Mutating an antibody Fv against an arthropod PDS5 protein

The target was the arthropod sister chromatid cohesion protein PDS5 homolog A-A-like, of which the sequence used may represent a single domain. The site was a largely helical surface with a short stretch of loop.

Target sequence: MGRGDNLTILYPSGCREITEDLSPDELIRRLKTLAHTLQSMGQDDEAYKEYIPLAMHIADEFFLSYSSRDVQLLIACCIADVLRVYAPDAPYKDPQQVKNLFLFLIRQLGGLKDPKDPAFKRYFYLLENLAYVKSFNMCFELEDSQEMCRHPRALHSGGARHL

Starting Fv: VH: EVQLVESGGGLVQPDGSLRLSCAVSGYNSGLVTIYNWIRQTPGKGLEWVASVLLDISKAYNPSVKGRITISRDGSKNTFYLQMNSLRAEDTAVYYCAKWITGLGAIKQAVWGQGTLVTVSS VL: DIQLTQSPSSLSASVGDRVTITCRASKSVSFYGTSKLNWYQQKPGRAPKLLIYAASKLQSGVPSRFSGSGSGTDFTLTISSLQPEDFATYYCQQNDDPPYTFGQGTKVEIK

Predicted structure:
Amino acid sequence: MGRGDNLTILYPSGCREITEDLSPDELIRRLKTLAHTLQSMGQDDEAYKEYIPLAMHIADEFFLSYSSRDVQLLIACCIADVLRVYAPDAPYKDPQQVKNLFLFLIRQLGGLKDPKDPAFKRYFYLLENLAYVKSFNMCFELEDSQEMCRHPRALHSGGARHL
Amino acid sequence: EVQLVESGGGLVQPDGSLRLSCAVSGYNSGLVTIYNWIRQTPGKGLEWVASVLLDISKAYNPSVKGRITISRDGSKNTFYLQMNSLRAEDTAVYYCAKWITGLGAIKQAVWGQGTLVTVSS
Amino acid sequence: DIQLTQSPSSLSASVGDRVTITCRASKSVSFYGTSKLNWYQQKPGRAPKLLIYAASKLQSGVPSRFSGSGSGTDFTLTISSLQPEDFATYYCQQNDDPPYTFGQGTKVEIK
């Protein structure tokens, strides 16, 4: 309860509402459509500002901690598209949220270790999107940061949460 | 300008081994990069052999799996193809290639000039 | 595996002609609306050179007489006015699913 802008969440044309009461299969179907639509958006689309409530909604802890890895990956891809479309700005302003999202996104990149994974193309897409976003450039430009991005187990040690 | 130069080709006996090298010069910073080996035979055209994504993951054509290994040096300027248990059908010109990708597309592809590998008794 | 079939296998044309080469994929090569289909030019004794990526996007430095079109499984490379330097073999290639496959090539000969 508690999210005061549920009544104002606007979805792009062709995208259905993303809610917590959806079955995993229906949630996946709707997230695939949303990810596809967000991927086609450019920074020149003035309408992207209308989707800030949607961007905040899909970054809710319910979705970030969802039990299905496929849901988590699709959420990560949507968030990465949001970051790409809004760059150099970002809709996520709270420093703790930004840190949590960064750690969440880096954890998903662990899927790149297995090129035979059916989801490998989505993990690869996530990598390409994050490489585009300037706020993640330090992960890809520094050897130590790139090692951290490749092997997110070090980020799961708990130390990053106390920064 | 990015340039790639293959080396290590030559004549080798069946069931032998050979290591190809690709020296990469020039630089494109901050980009998702796939390093590739692609071979070409007379009459069969171009065949992708192996790739390595940055230093993260490797992929192989099933036709060469188990006999061939792609690797990239810690120096980041050279990658390799180790070929073992070579057969006559492995005779080809071997190209190294660098793909710069973005949002699912190969935005840039740079190829070496090729090195001939001949497997003959 | 995704098979790419080019047509024709070879053709002869005069300078100034419009040349069309097709590539058919055995499966769709689209991911998130991006067609992962590329076109290369290869001259005898030389490495392939990327002309077109993402089905229709022209690589930097490639003359505007080259264009690509298509989506899904059917793709076309067009040379609007053939020049003497366009005498080469042309390959389509997909980068959607490994093994990343090439078409068998189309040899373009000048009459």

All structures and binding effects described here came from computational prediction, and none was measured in a laboratory. Binder residues carry the prefix VH or VL, and unprefixed residues belong to the target. Numbering is sequential along each chain and follows no antibody scheme.

At the start, VH CDR-H1 and CDR-H2 covered the hydrophobic target residues L112, F124 and L127, while CDR-H3 hydrogen-bonded to E128. VL CDR-L1 lay against Q39, R122 and Y125, and two CDR-L3 aspartates paired with K121. Each step mutated the best design so far, called the reference, and was compared with it.

Step 1. VH V32L lengthened a CDR-H1 side chain that rested on F124, L127 and E128. The variant gave a loss of predicted affinity and was discarded. Leucine kept L127 and E128 but lost F124, while VH A59 gained contact with P115. The shorter, β-branched valine probably fitted this patch more closely.

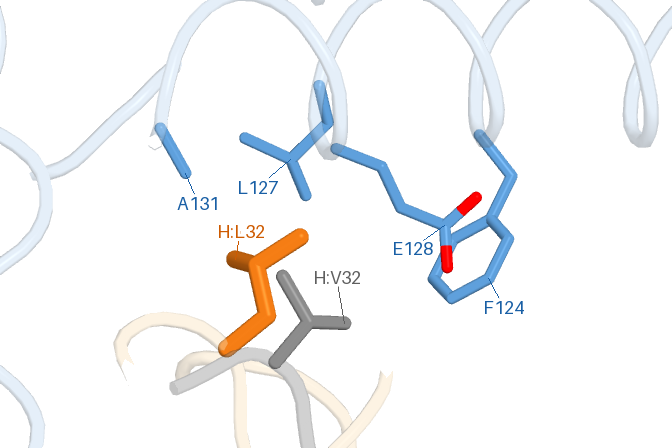
VH V32L is shown with target F124, L127 and E128, the old side chain in gray, the new in orange and the target residues in blue. Only one of the repeated predictions is pictured each time, with dashes for its possible hydrogen bonds; the discussion ignores those that don't recur across predictions.

Step 2. VL P98Y replaced a CDR-L3 proline that had no stable target contact. Following the mutation, the modelled complex showed improved binding, and the variant became the reference. Tyrosine reached P115 and F120. Aromatic rings pack well against proline and phenylalanine, so the gain likely came from newly buried nonpolar surface.

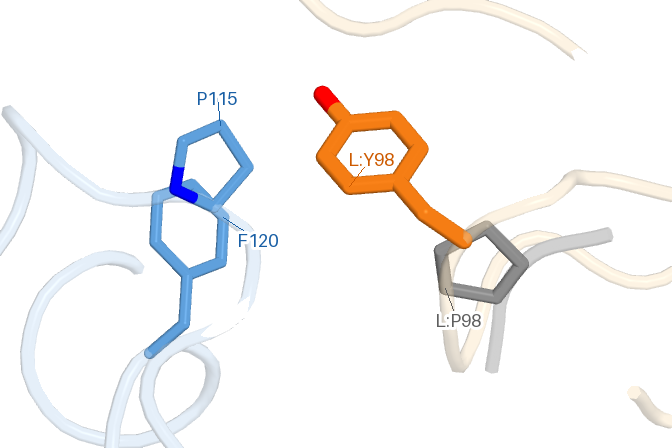
VL P98Y is shown with target P115 and F120.

Step 3. VH L31Y changed a CDR-H1 leucine that made no lasting contact with the target. With the reference as the baseline, computed affinity stayed about level, and leucine was retained. Tyrosine found no partner either, which probably explains why the added ring mattered little.

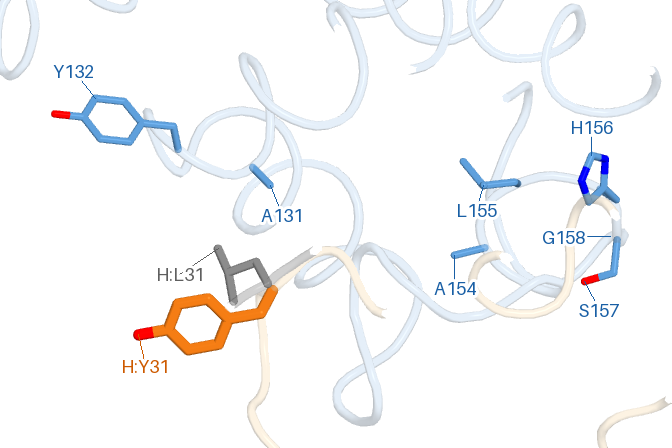
VH L31Y is shown with target A131, Y132 and H156.

Step 4. VH D55Q removed a charge from a CDR-H2 position without a regular target partner. The variant was predicted to keep roughly the affinity of the reference and was not adopted. Glutamine also stayed unengaged, while the pose shifted and VH I56 left L112, apparently at little net cost.

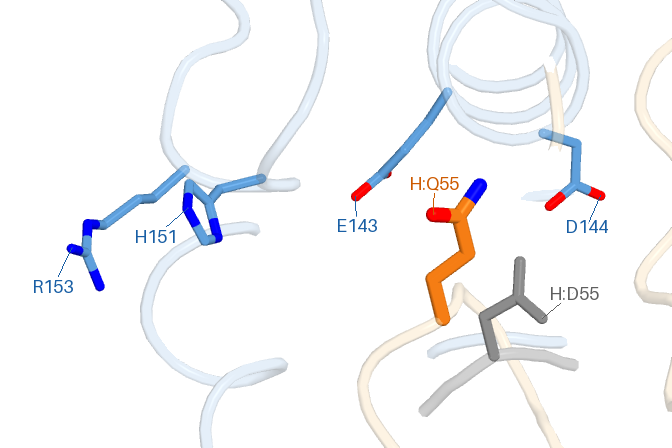
VH D55Q is shown with target E143, D144, H151 and R153.

Step 5. VH L53V shortened a CDR-H2 side chain lying against F124 and L127. Predicted affinity held after this mutation, and the reference stood. In a shifted pose, valine retained only F124, while VH S57 gained packing against L112, which may have offset the loss of L127.

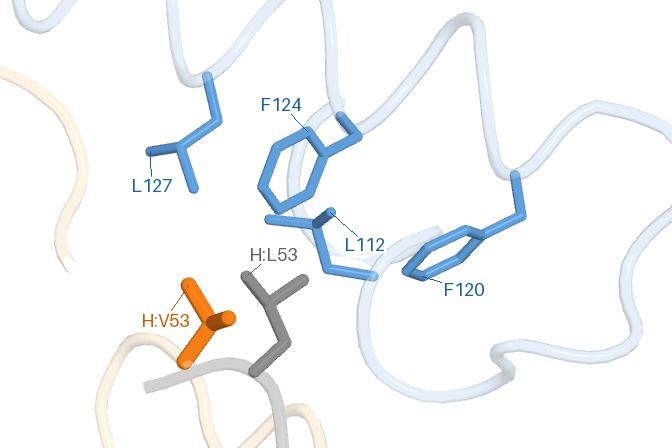
VH L53V is shown with target L112, F120, F124 and L127.

Step 6. VH L31V/V32R altered both the unengaged CDR-H1 leucine and the valine on F124, L127 and E128. The pair gave a large loss of predicted affinity and was rejected. No reliable pose emerged from which to read contacts. A long, charged arginine may have been hard to accommodate on the hydrophobic patch despite the nearby E128, although its effect was not isolated.

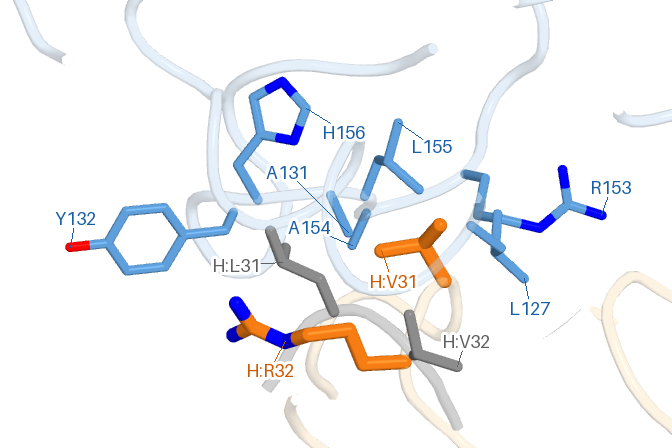
VH L31V/V32R is overlaid on the earlier design's pose, with target L127, A131, Y132 and H156.

Step 7. VL G33R added a long side chain to a CDR-L1 position that only grazed H36. Following the mutation, modelled binding was essentially unchanged, and glycine stayed. Arginine lay against H36 and S40, but the pose shifted and the backbone hydrogen bond from VL Y32 to Q39 disappeared. Gain and loss may have cancelled.

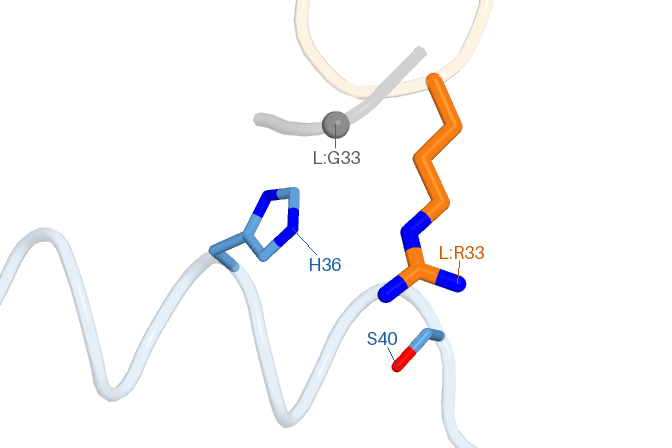
VL G33R is shown with target H36 and S40.

Step 8. VH N28L/G104N changed a CDR-H1 asparagine without stable contacts and a CDR-H3 glycine whose backbone bonded to E128. Relative to the reference, the pair left computed affinity near baseline and was not kept. VH L28 remained unengaged, while VH N104 preserved the E128 bond and added packing on Y125. The pose shifted and VL Y32 again lost its backbone bond to Q39, possibly balancing the addition.

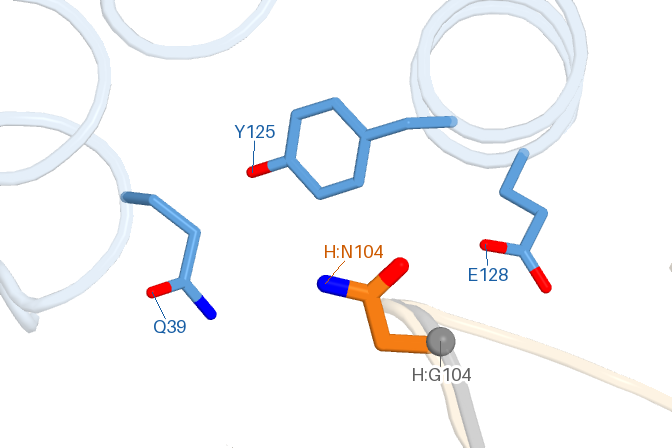
VH G104N is shown with target Q39, Y125 and E128.

Step 9. VH V32F put an aromatic ring in place of the valine touching F124, L127 and E128. The variant was predicted to lose much of its affinity and was dropped. It could not be placed on the target with confidence. Together with the leucine and arginine variants, this single mutation suggested that the position had little room beyond valine.

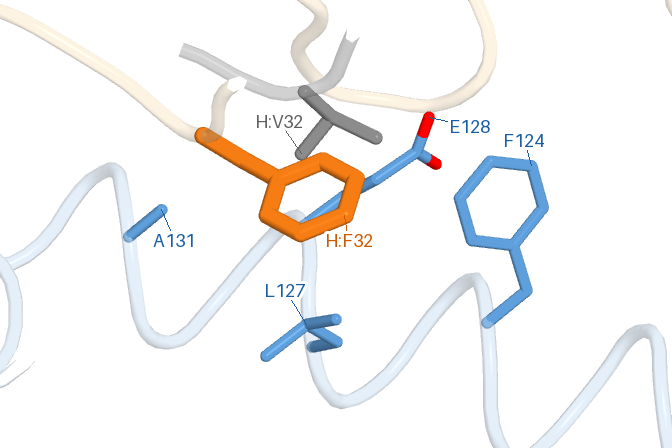
VH V32F is shown with target F124, L127, E128 and A131.

Step 10. VH I56Y/G102K replaced a CDR-H2 isoleucine on L112 and a CDR-H3 glycine whose backbone bonded to E128. As a result, predicted affinity decreased sharply, and the reference remained. No dependable pose was obtained. Either larger side chain might have crowded the interface, or the loop might have needed glycine's flexibility, but these causes could not be separated.

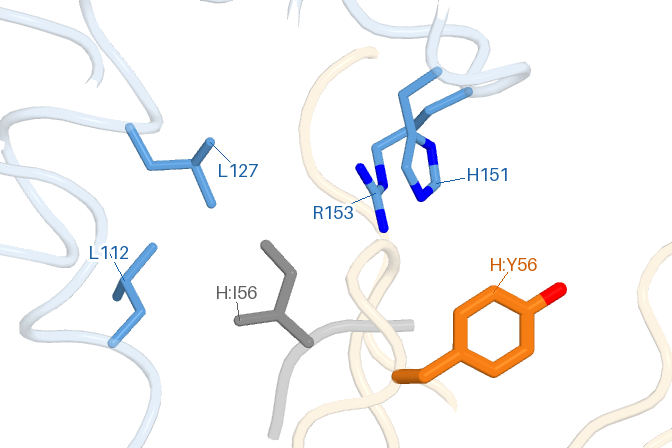
VH I56Y is overlaid on the earlier design's pose, with target L112, L127, H151 and R153.

Step 11. VH K58I exchanged a CDR-H2 lysine that brushed P115 for a hydrophobic residue. The variant gave approximate parity in predicted affinity and was set aside. Isoleucine likewise only skimmed P115, probably burying too little surface to help. The pose shifted, and VL Y32 lost its backbone bond to Q39, once more without evident penalty.

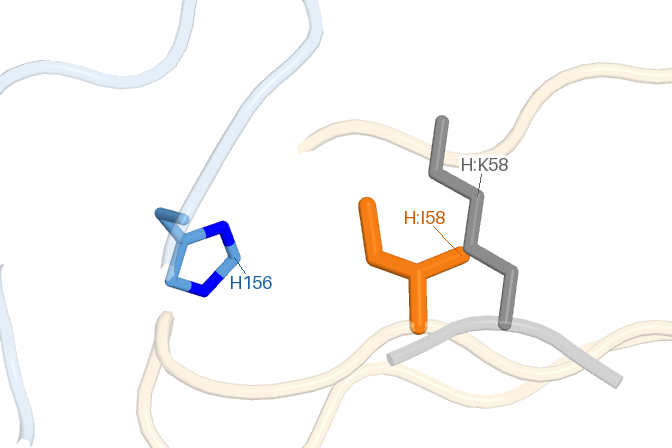
VH K58I is shown with target H156.

Step 12. VH L54T/S57N changed two CDR-H2 residues: a leucine in marginal contact with L127, and a serine that hydrogen-bonded to the L112 backbone and lay against K113 and P115. Following these mutations, the modelled complex showed impaired binding, and neither was kept. Threonine had no stable contact, and asparagine preserved the hydrogen bond but lost K113 and P115. Reduced packing was a plausible cause, with either mutation potentially responsible.

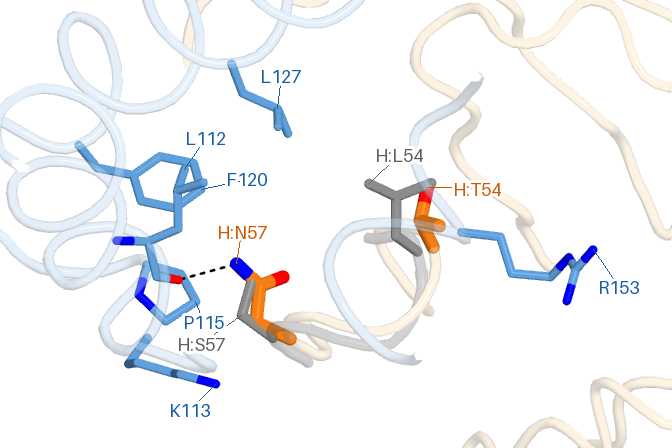
VH L54T/S57N is shown with target L112, K113, P115 and L127.

Step 13. VH G104L/VL Y32M replaced a glycine bonded through its backbone to E128, and a CDR-L1 tyrosine that touched A35, H36 and Q39 and hydrogen-bonded to Q39 and R122. Against the reference, the pair raised computed affinity, and both were carried forward. Leucine kept the E128 bond and packed against Y125. Methionine contacted A35, Q39 and Y125 without the tyrosine's hydrogen bonds, while VL F31 left Y125. Nonpolar packing around Y125 may have outweighed these losses, though neither mutation could be credited alone.

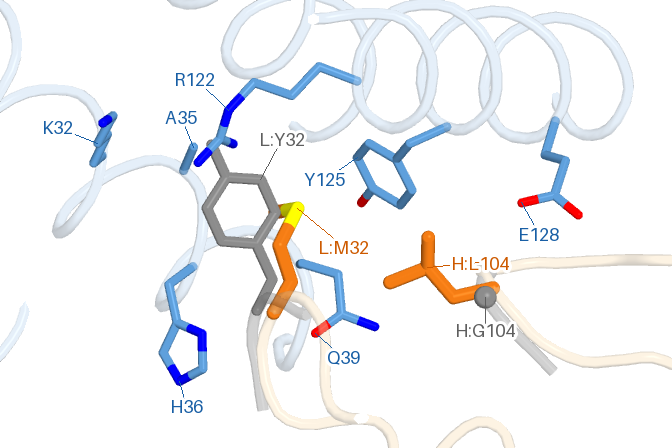
VH G104L/VL Y32M is shown with target A35, Q39, R122, Y125 and E128.

Step 14. VL Y98P restored the original proline in place of the tyrosine on P115 and F120. The variant was predicted to lose affinity, so tyrosine stayed. Both contacts vanished, the pose shifted and VH S57 left K113. A salt bridge gained between VL D97 and K121 evidently did not compensate, supporting the interpretation of step 2.

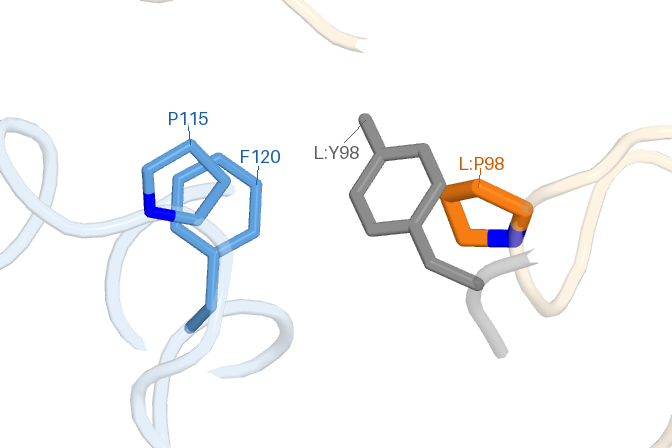
VL Y98P is shown with target P115 and F120.

Step 15. VH L53G removed the CDR-H2 side chain resting on F124 and L127. As a result, predicted affinity decreased greatly, and leucine was retained. Glycine made no lasting contact, and the Fv adopted a different pose. Since valine had been tolerated, the position seemed to need at least enough hydrophobic bulk to reach F124.

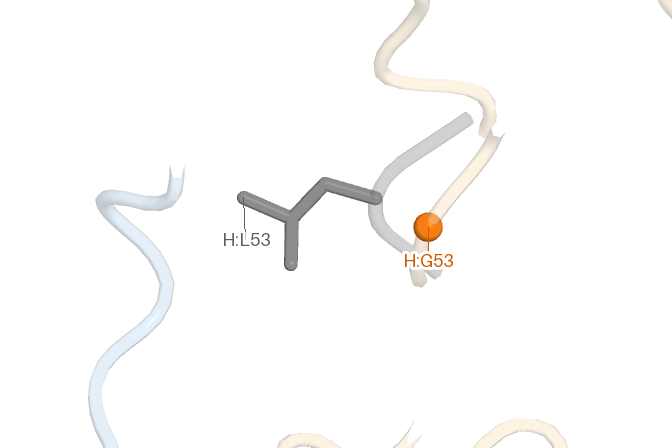
VH L53G is shown with the old binder overlaid on the new pose and no target residue near enough to draw.

Step 16. VH L103I moved the branch point of a CDR-H3 side chain that touched R84 and N129. The variant gave a gain in predicted affinity and became the reference. In a shifted pose, isoleucine left R84 and lay against Y125, E128, N129 and Y132, while VL M32 gained H36. Broader packing along the helix probably outweighed the loss of the backbone bond from VH G102 to E128.

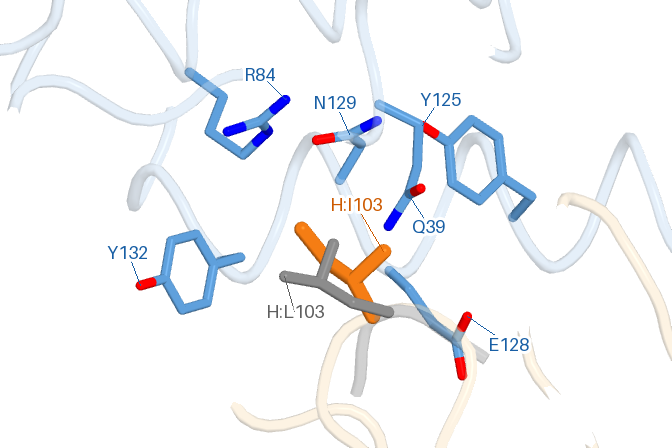
VH L103I is shown with target R84, Y125, E128, N129 and Y132.

Step 17. VH S57G/VL D96F replaced the serine engaging L112, K113 and P115, and a CDR-L3 aspartate salt-bridged to K121. Following these mutations, modelled binding was impaired, and the reference stood. Glycine scarcely reached L112, and phenylalanine lay against K121 with no charge to pair. The pose shifted, bringing VH L53 onto L112 and VL D97 into a salt bridge with K121. These gains apparently fell short of the losses, which could have mattered at either position.

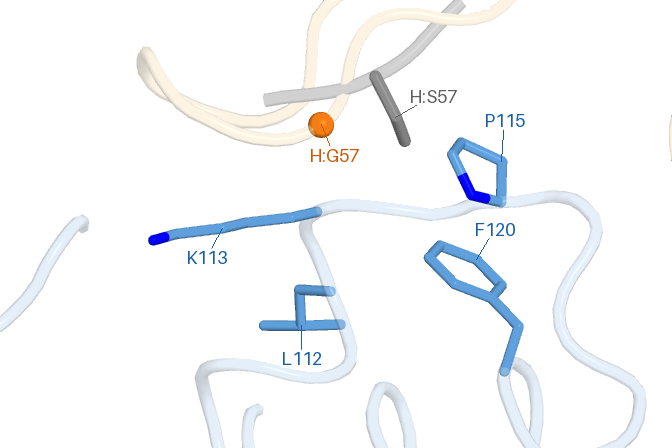
VH S57G is shown with target L112, K113, P115 and F120.

The best design was the reference from step 16, carrying VH L103I/G104L and VL Y32M/P98Y. Its predicted binding was far better than that of the starting Fv, and its interface was modelled with confidence.

Final Fv: VH: EVQLVESGGGLVQPDGSLRLSCAVSGYNSGLVTIYNWIRQTPGKGLEWVASVLLDISKAYNPSVKGRITISRDGSKNTFYLQMNSLRAEDTAVYYCAKWITGILAIKQAVWGQGTLVTVSS VL: DIQLTQSPSSLSASVGDRVTITCRASKSVSFMGTSKLNWYQQKPGRAPKLLIYAASKLQSGVPSRFSGSGSGTDFTLTISSLQPEDFATYYCQQNDDYPYTFGQGTKVEIK

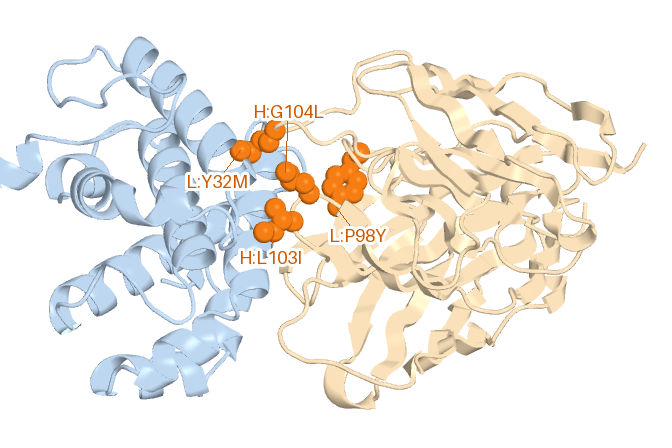
The final complex is shown with the target in pale blue, the binder in pale orange and the side chains that differ from the start as orange spheres.

Overall, the predictions favored closely fitted nonpolar packing. The F124 and L127 patch was best served by a compact valine at VH 32 and an aliphatic residue, leucine or valine, at VH 53, supported by VH I34. The helix face from Y125 to Y132 favored isoleucine at VH 103, along with leucine at VH 104 and methionine at VL 32, the last two tested only together. P115 and F120 favored an aromatic partner, supplied by tyrosine at VL 98.

The favored design also kept hydrogen bonds from VH T101 and the VH 104 backbone to E128, a serine at VH 57 bonded to the L112 backbone, and an aspartate at VL 96 paired with K121. The predictions argued against enlarging VH V32, stripping the side chain from VH 53 or returning VL 98 to proline. On evidence from paired mutations only, they also discouraged VH I56Y/G102K and replacing VH S57. Substitutions confined to positions that remained largely out of contact offered no predicted benefit.